# Fitting a nanobody to an Oryzias cystatin domain

A tryptophan, set in a loop between an aspartate and a cysteine, was the landmark of this site on a cystatin domain-containing protein from Oryzias. Every structure and outcome here was a computer prediction, and none was measured at the bench.

The target was: MSTMTWKLAFPFLAVLLAVGFGLDPEGFELVAANDPEVQTALTFAMDEYNKASSDIYLYKVTKVIRVQRKVGYQYTLTVIIARTLCKKGSVPDWCPVFMDPDKAKSYQCKFVVHNNGWLGRWVMVEQRCS

The starting nanobody was: QVQLVESGGGLVQAGGSLRLSCTASGRTSRIYGMAWFRQAPGKEREFLATVSWSSGSTYYMDSVKGRFTISRDKGKNTVYLQMDSLKPEDTAVYYCTAAEVFSLTFAYWGQGTQVTVSS

In silico complex, binder last:
């Protein structure tokens, strides 16, 4: 009997065996944030967020927590977004965030987006921010 | 580390013009963007304009749009603020600031330069 005190090893070993031998729990895989398609998905998600937002200020991603890809070109993007000093209607490639705590706003968001590779279009499937 | 030094401040008549400069030294390869802020006595620090270091793209707050122009010279590691049609309300200490690569926040600040606009 392997040691019962090996808590992290036991759950970790079970997960490694499942993943390592082609088991794909619900078809998700972790993807690096710097992947080019992930960057396109993030751009799409934030464009949709900012279009729907009632805030006059533009929001941008400040941190990528996790990216998961599902078979069929679906991405689940877990990010931190923040209110920037630039107003919507501009298209700056860079804008700083509010530093004043009375005006700063930051949220953790989950975006589920789908890339229809056949049509070359992105669709927002789910958007949840807290 | 990056050090920022502002210059070009001074006393100017209302309606006049002034050009501020901010020169970066040290590990300047890490600069991603630069911006100008100002702070009048008893007021909150106010964002004015920003420029992307690589692309040169700019953004201006409505309070200065059309009157102020931000620009940069990568060869001199310098950002400029051309201030035209100055008003007494523009009297403030003007600060240059720089953001690092992979940051949307400003990591480096200059000492500030005083601009005084007399009526």
């Amino acid at each position: 009997m392997s040691t019962m005190t090996w808590k992290l090893a036991f759950p970790f070993l079970a997960v490694l065996l499942a993943v390592g031998f082609g088991l794909d729990p619900e078809g998700f895989e972790l993807v690096a944030a710097n992947d080019p398609e992930v960057q396109t998905a993030l751009t799409f998600a934030m464009d949709e967020y900012n279009k729907a937002s009632s805030d006059i200020y533009l929001y941008k991603v400040t941190k990528v927590i996790r990216v998961q890809r599902k078979v069929g070109y679906q991405y689940t993007l877990t990010v931190i977004i923040a209110r920037t000093l630039c107003k919507k209607g501009s298209v700056p490639d860079w804008c700083p965030v509010f530093m004043d705590p009375d005006k700063a706003k930051s949220y953790q968001c989950k975006f589920v987006v789908h890339n229809n590779g056949w049509l070359g279009r992105w669709v927002m499937v789910e958007q949840r921010c807290s | 580390q990056v050090q920022l030094v502002e210059s070009g401040g001074g006393l100017v008549q209302a309606g006049g013009s002034l050009r501020l400069s901010c020169t970066a030294s040290g590990r300047t390869s890490r600069i991603y963007g630069m911006a100008w802020f100002r702070q009048a006595p008893g007021k909150e620090r106010e964002f004015l304009a920003t420029v992307s270091w690589s692309s040169g793209s700019t953004y201006y707050m409505d309070s200065v749009k059309g009157r102020f122009t931000i620009s940069r010279d990568k060869g001199k590691n310098t950002v400029y603020l051309q201030m035209d049609s100055l008003k007494p309300e523009d009297t403030a200490v003007y600060y240059c600031t720089a953001a690092e690569v992979f940051s949307l926040t400003f990591a480096y600040w200059g000492q500030g330069t005083q601009v005084t606009v007399s009526s």

Residues are numbered sequentially along each chain, not by an antibody scheme. At the outset, all three of the nanobody's CDR loops met that tryptophan, Trp94, while its framework lay against the target's Leu85, Pro96 and Met99. Each candidate was made from, and compared with, the best design so far, called the template.

## 1. p.Gly33Asp and p.Leu104Met

In CDR1, Gly33 grazed the target's Trp94. In CDR3, Leu104 rested against target Thr62 and Val97, sharing a backbone hydrogen bond with the latter. The modelled interaction weakened, and the starting design remained the template. With no reliable pose, the cause was unclear, though a charge beside the tryptophan ring may have been unfavorable.

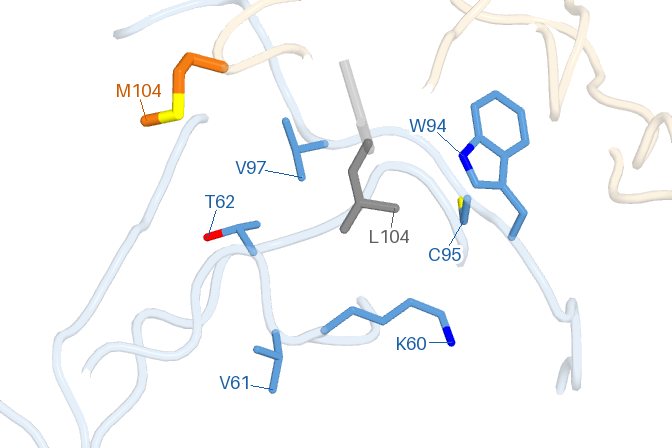
p.Leu104Met is shown with the old side chain gray, the new one orange, and target residues including Thr62 and Val97 blue. Throughout, dashed lines are the polar contacts of just the one model drawn; some don't hold up in repeat predictions, and the text doesn't count them.

## 2. p.Leu104Phe and p.Phe106Gly

Leu104, beside target Thr62 and Val97, became aromatic, while Phe106 gave up the ring that lay against target Trp94 and Pro96. The modelled interaction became much stronger, making this the template.

Phe104 now touched target Thr62 and Lys63, and Gly106 had no lasting partner. The binder's Ala35, Phe37 and Phe47 gained contact with Trp94, Pro96 and Cys86, respectively. Removing a bulky ring may have let the target loop settle closer, but neither substitution was tested alone.

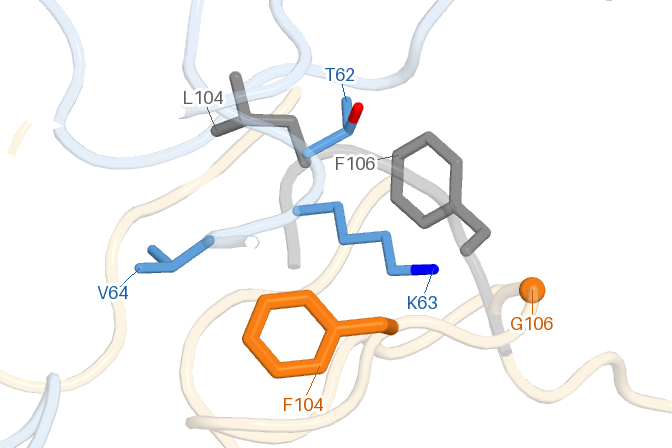
p.Leu104Phe and p.Phe106Gly appear with target Thr62, Lys63 and Val64.

## 3. p.Met34Val and p.Phe104Leu

Met34 in CDR1 only brushed target Trp94, and Phe104, against target Thr62 and Lys63, reverted to leucine. This strengthened the modelled interaction, and both substitutions were carried forward.

The pose shifted, placing Leu104 against target Trp94, Pro96 and Met99. The binder's Val101 gained a backbone hydrogen bond to Trp94, and its Phe102 reached Thr62. Leucine plausibly suited the hydrophobic patch vacated by Phe106, although valine's share could not be separated.

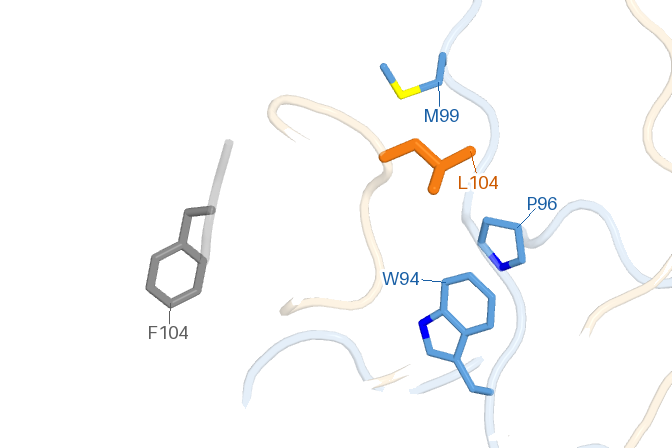
p.Phe104Leu is drawn beside target Trp94, Pro96 and Met99.

## 4. p.Tyr59Phe and p.Phe102Gly

Tyr59 in CDR2 leaned on target Cys86 and Pro92 and hydrogen-bonded to the Lys87 backbone. Phe102 covered target Lys60, Val61, Thr62 and Trp94, with a backbone bond to Val97. The result was a far weaker modelled interaction, and the template stood. No dependable pose emerged; losing either the hydroxyl or the broad ring contact could have been responsible.

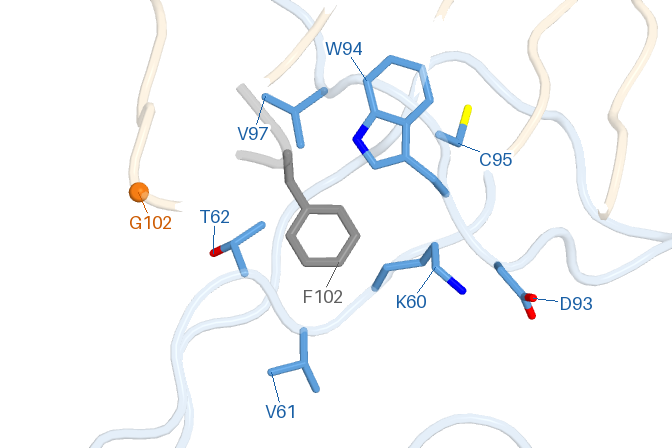
p.Phe102Gly is shown near target Lys60, Val61, Thr62 and Trp94.

## 5. p.Tyr59Lys and p.Thr105Ser

Tyr59, with its hold on target Cys86, Lys87 and Pro92, changed alongside CDR3's Thr105, which had no consistent contact. The modelled interaction weakened sharply, so neither substitution was kept. The binder could not be placed with confidence, but a flexible, charged lysine was probably a poor replacement for a flat ring.

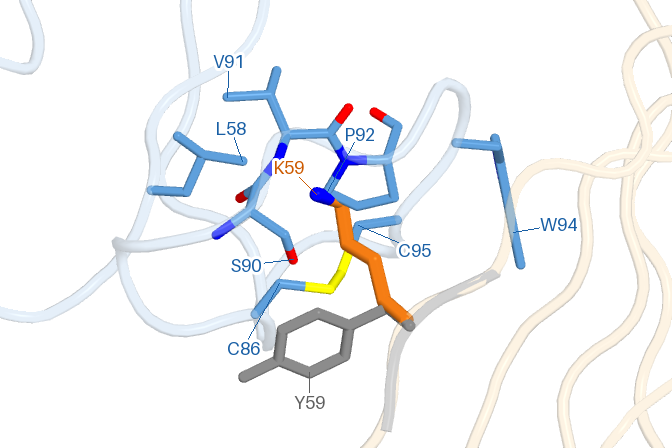
p.Tyr59Lys appears with target Cys86, Ser90 and Pro92.

## 6. p.Ser55Asp and p.Tyr59Leu

Both positions lay in CDR2, where Ser55 hydrogen-bonded to target Asp93 and Tyr59 to the Lys87 backbone. Much weaker in its modelled interaction, this candidate was dropped. Its pose was uncertain. The new aspartate may have repelled Asp93, and leucine lacked tyrosine's ring and hydroxyl.

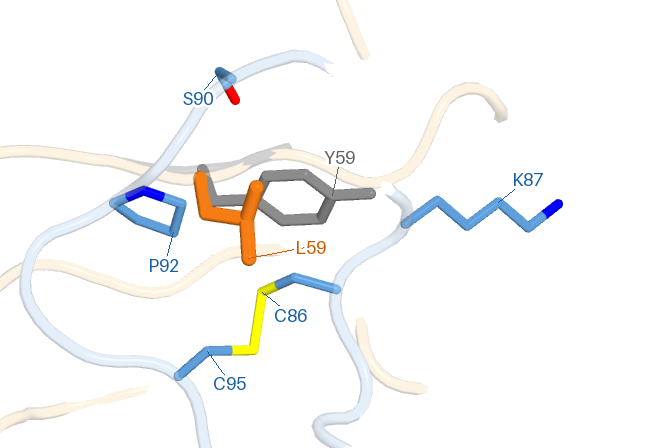
p.Tyr59Leu is drawn with target Cys86, Lys87 and Pro92.

## 7. p.Ser103Trp and p.Thr105Trp

In CDR3, Ser103 skimmed target Val97, while Thr105 had no regular partner. With tryptophans there, the modelled interaction grew far weaker, and the template stayed.

In a shifted pose, Trp105 pressed against target Thr62 and Trp103 just reached it. Phe102 lost Thr62, and Val101 lost its bond to Trp94, suggesting that the bulky rings displaced a better arrangement.

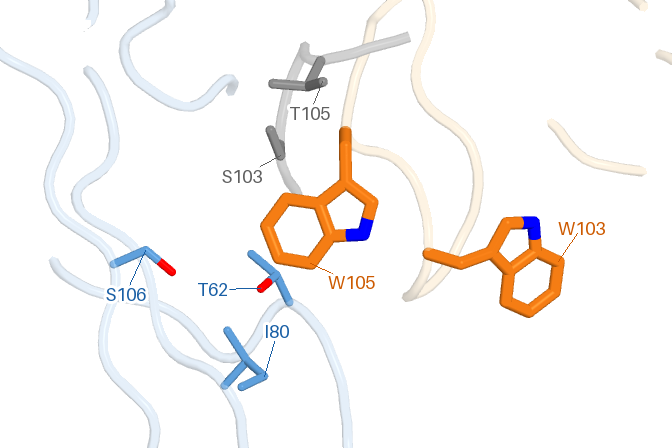
p.Ser103Trp and p.Thr105Trp are shown with target Thr62, Ile80 and Ser106.

## 8. p.Val101Tyr and p.Ser103Arg

Val101 bonded through its backbone to target Trp94, and Ser103 lay at the fringe of target Val97. The modelled interaction was essentially unchanged, so the template was retained.

Neither new residue found a steady partner. The binder's Ala35 and Phe37 gained contact with Pro96, while its Thr50 lost Trp94 and Ser57 lost Asp93. Those gains and losses may have balanced.

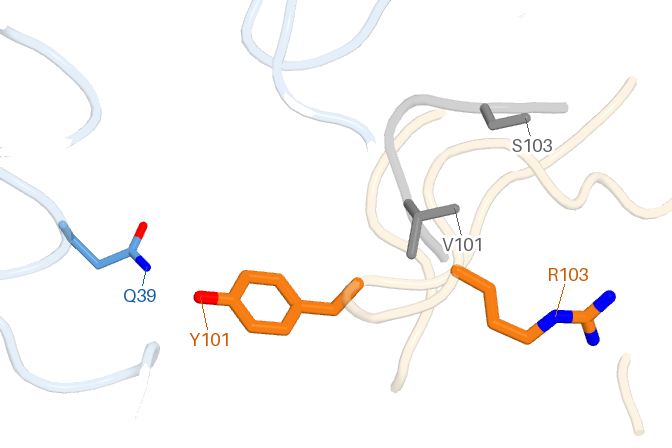
p.Val101Tyr and p.Ser103Arg appear with target Gln39.

## 9. p.Val51Met and p.Ser57Phe

Back in CDR2, Val51 lightly touched target Trp94, while Ser57 nestled against target Asp93 and hydrogen-bonded to its backbone. A large drop in modelled strength ruled this candidate out. No trustworthy pose was available, but phenylalanine had no hydroxyl to offer and may have crowded the loop.

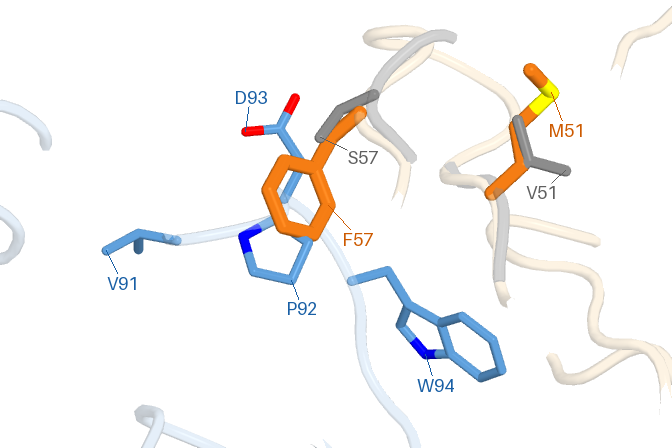
p.Val51Met and p.Ser57Phe are drawn near target Pro92, Asp93 and Trp94.

## 10. p.Gly33Ile and p.Ser57Gly

Gly33, at the edge of target Trp94, acquired a branched side chain, and Ser57 surrendered the one beside target Asp93. The modelled interaction came out much weaker, leaving the template in place. The pose was unresolved, so crowding of Trp94 and loss of serine's hydrogen bond were only possible explanations.

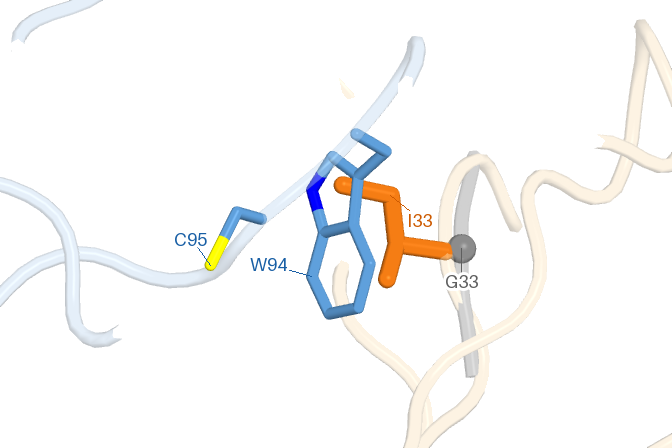
p.Gly33Ile is shown beside target Trp94 and Cys95.

## 11. p.Ser57Leu and p.Tyr59Gln

Ser57 and Tyr59 each hydrogen-bonded to the target's backbone, at Asp93 and Lys87 respectively. Replacing both greatly weakened the modelled interaction, and the pair was discarded. No convincing pose resulted. Leucine's side chain could not hydrogen-bond, and glutamine probably lacked tyrosine's reach and flat surface.

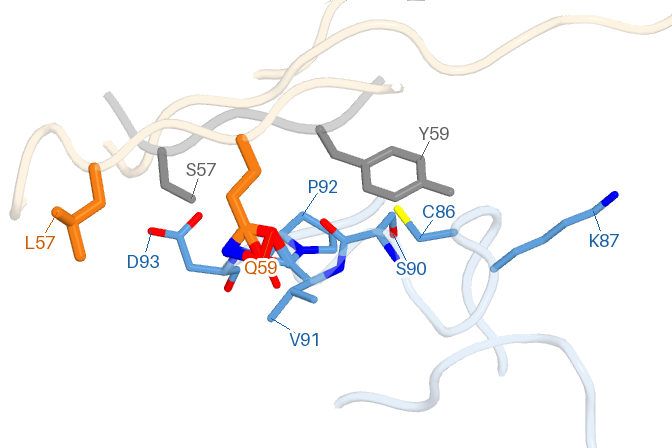
p.Ser57Leu and p.Tyr59Gln appear with target Cys86, Lys87, Pro92 and Asp93.

## 12. p.Ser52Thr and p.Ser57Ala

Ser52 in CDR2 made glancing contact with target Asp93 and Trp94, while Ser57 held the Asp93 backbone. The modelled interaction lost strength, and the template was kept.

Thr52 settled against Asp93, but Ala57 scarcely reached it. The pose moved, costing Val101 and Phe102 their Trp94 contacts and bringing the binder's Glu44 near the like-charged target Asp100. Small CDR2 changes thus seemed to unsettle the wider interface.

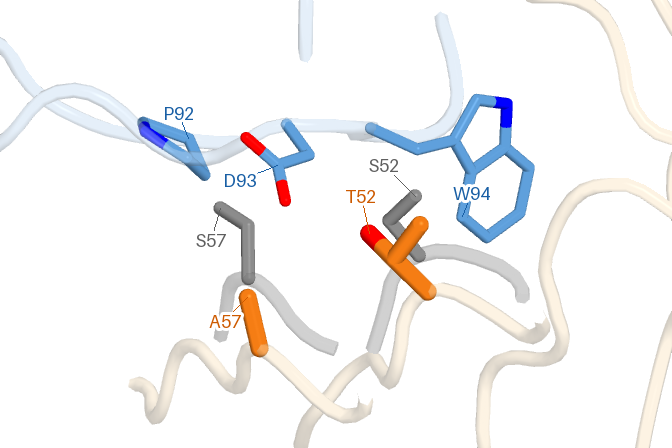
p.Ser52Thr and p.Ser57Ala are shown with target Pro92, Asp93 and Trp94.

## 13. p.Gly33Leu and p.Tyr59Gly

Gly33 bordered target Trp94, and Tyr59 spanned target Cys86, Lys87 and Pro92. Here the modelled interaction was far weaker, and neither substitution survived. The binder's placement was unreliable; added bulk beside Trp94, the missing tyrosine, or both might have explained the loss.

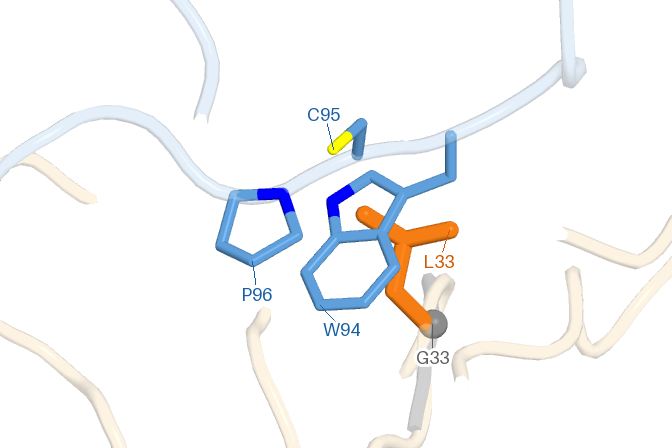
p.Gly33Leu is drawn with target Trp94, Cys95 and Pro96.

## 14. p.Phe102Leu and p.Gly106Pro

Phe102 lay across Trp94 and the target strand from Lys60 to Thr62, bonding to Val97 as well, whereas Gly106 had no stable contact. The modelled interaction grew stronger, and this candidate became the template.

Leu102 only grazed Thr62, but Pro106 fitted against target Pro96 and Met99. Leu104 left those residues and reached Lys60, Ser103 took over Val101's backbone bond to Trp94, and framework Glu44 formed a salt bridge with target Lys103. Proline may have stiffened CDR3 while supplying a compact hydrophobic surface, though the gain belonged to the pair.

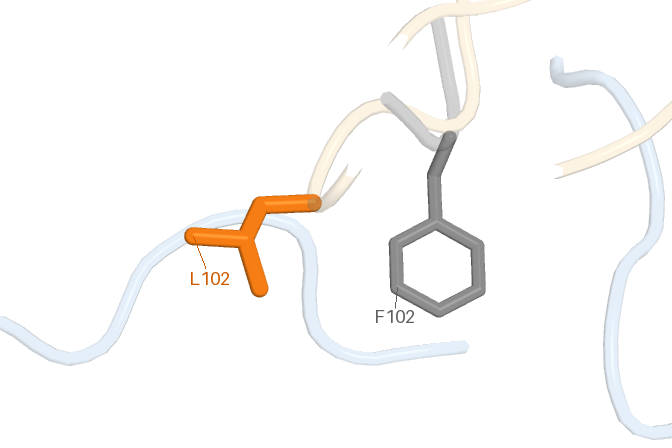
p.Phe102Leu is shown with no target residue near enough to draw.

## 15. p.Ala99Gly and p.Val101Asp

In CDR3, Ala99 sat against target Trp94, and Val101 now lacked a steady partner. Modelled strength held about level, and the template stayed.

Gly99 hardly met Trp94, and Asp101 remained unengaged. The binder's Tyr32 and Ala35 also lost Trp94, but Ala35 gained Pro96 and Thr50 gained target Cys95, perhaps in compensation.

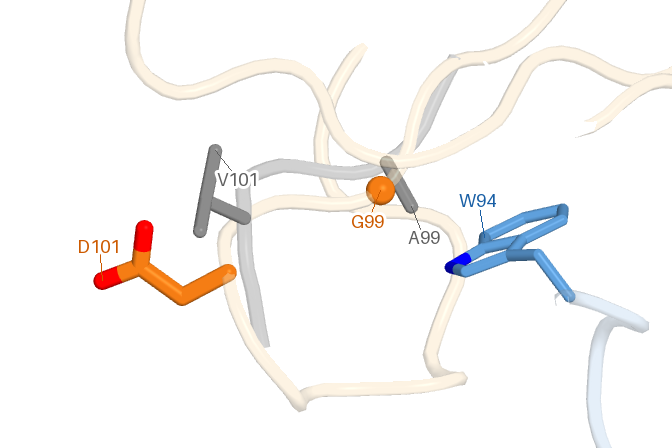
p.Ala99Gly and p.Val101Asp appear with target Trp94.

## 16. p.Ser55Met and p.Leu104Glu

Ser55 hydrogen-bonded to target Asp93, while Leu104 touched target Lys60, Thr62 and Val97, pairing backbones with Val97. A weaker modelled interaction followed, and the candidate was set aside.

Met55 touched Asp93 without that hydrogen bond. Glu104 kept Thr62 and Val97 and added hydrogen bonds to Trp94 and the Cys95 backbone, while the binder's Ser52 and Ser57 gained bonds to Asp93. The contacts alone did not explain the decline, although partly burying a charge may have been costly.

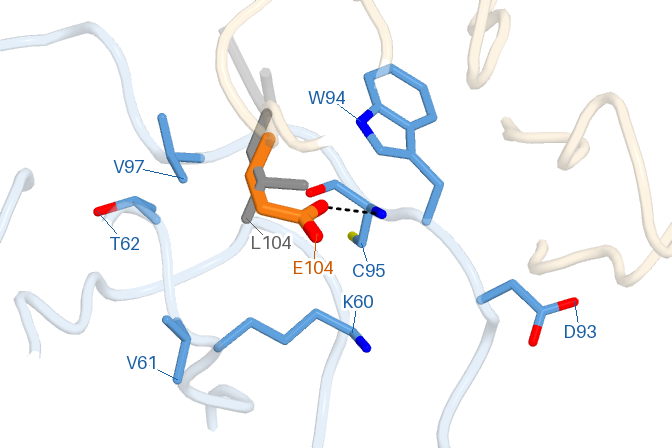
p.Leu104Glu is drawn among target Lys60, Thr62, Trp94, Cys95 and Val97.

## The design and its target

Candidate 14 was the best overall, with a modelled interaction far stronger than the start's and a confidently predicted interface. Its net substitutions were p.Met34Val, p.Phe102Leu and p.Phe106Pro.

Its sequence was: QVQLVESGGGLVQAGGSLRLSCTASGRTSRIYGVAWFRQAPGKEREFLATVSWSSGSTYYMDSVKGRFTISRDKGKNTVYLQMDSLKPEDTAVYYCTAAEVLSLTPAYWGQGTQVTVSS

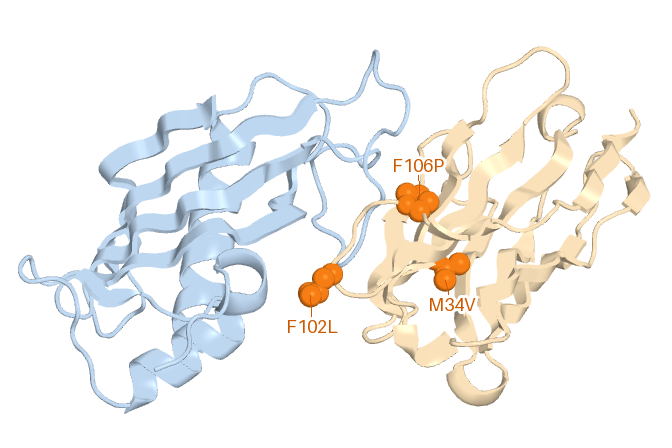
The whole complex shows the target in pale blue and the binder in pale orange, with side chains that differ from the start as orange spheres.

The predictions favored a hydrophobic cradle for the target loop. The binder's Tyr32, Ala35, Thr50 and Ala99 surrounded Trp94, while the framework aromatics Phe37, Phe47 and Trp109 together covered Leu85, Pro96 and Met99. In CDR3, they favored leucines at 102 and 104 with a compact proline at 106, and backbone hydrogen bonds to target Trp94 and Val97.

In CDR2, they favored small hydroxyl side chains at 55 and 57 facing target Asp93, and tyrosine at 59 reaching the Lys87 backbone. Every candidate that replaced one of these, or enlarged Gly33, was predicted to be weaker, though always with a second substitution present. With that caveat, the predictions argued against those changes, against paired tryptophans at 103 and 105, and against exchanging Leu104 for an acidic side chain, even one that added hydrogen bonds.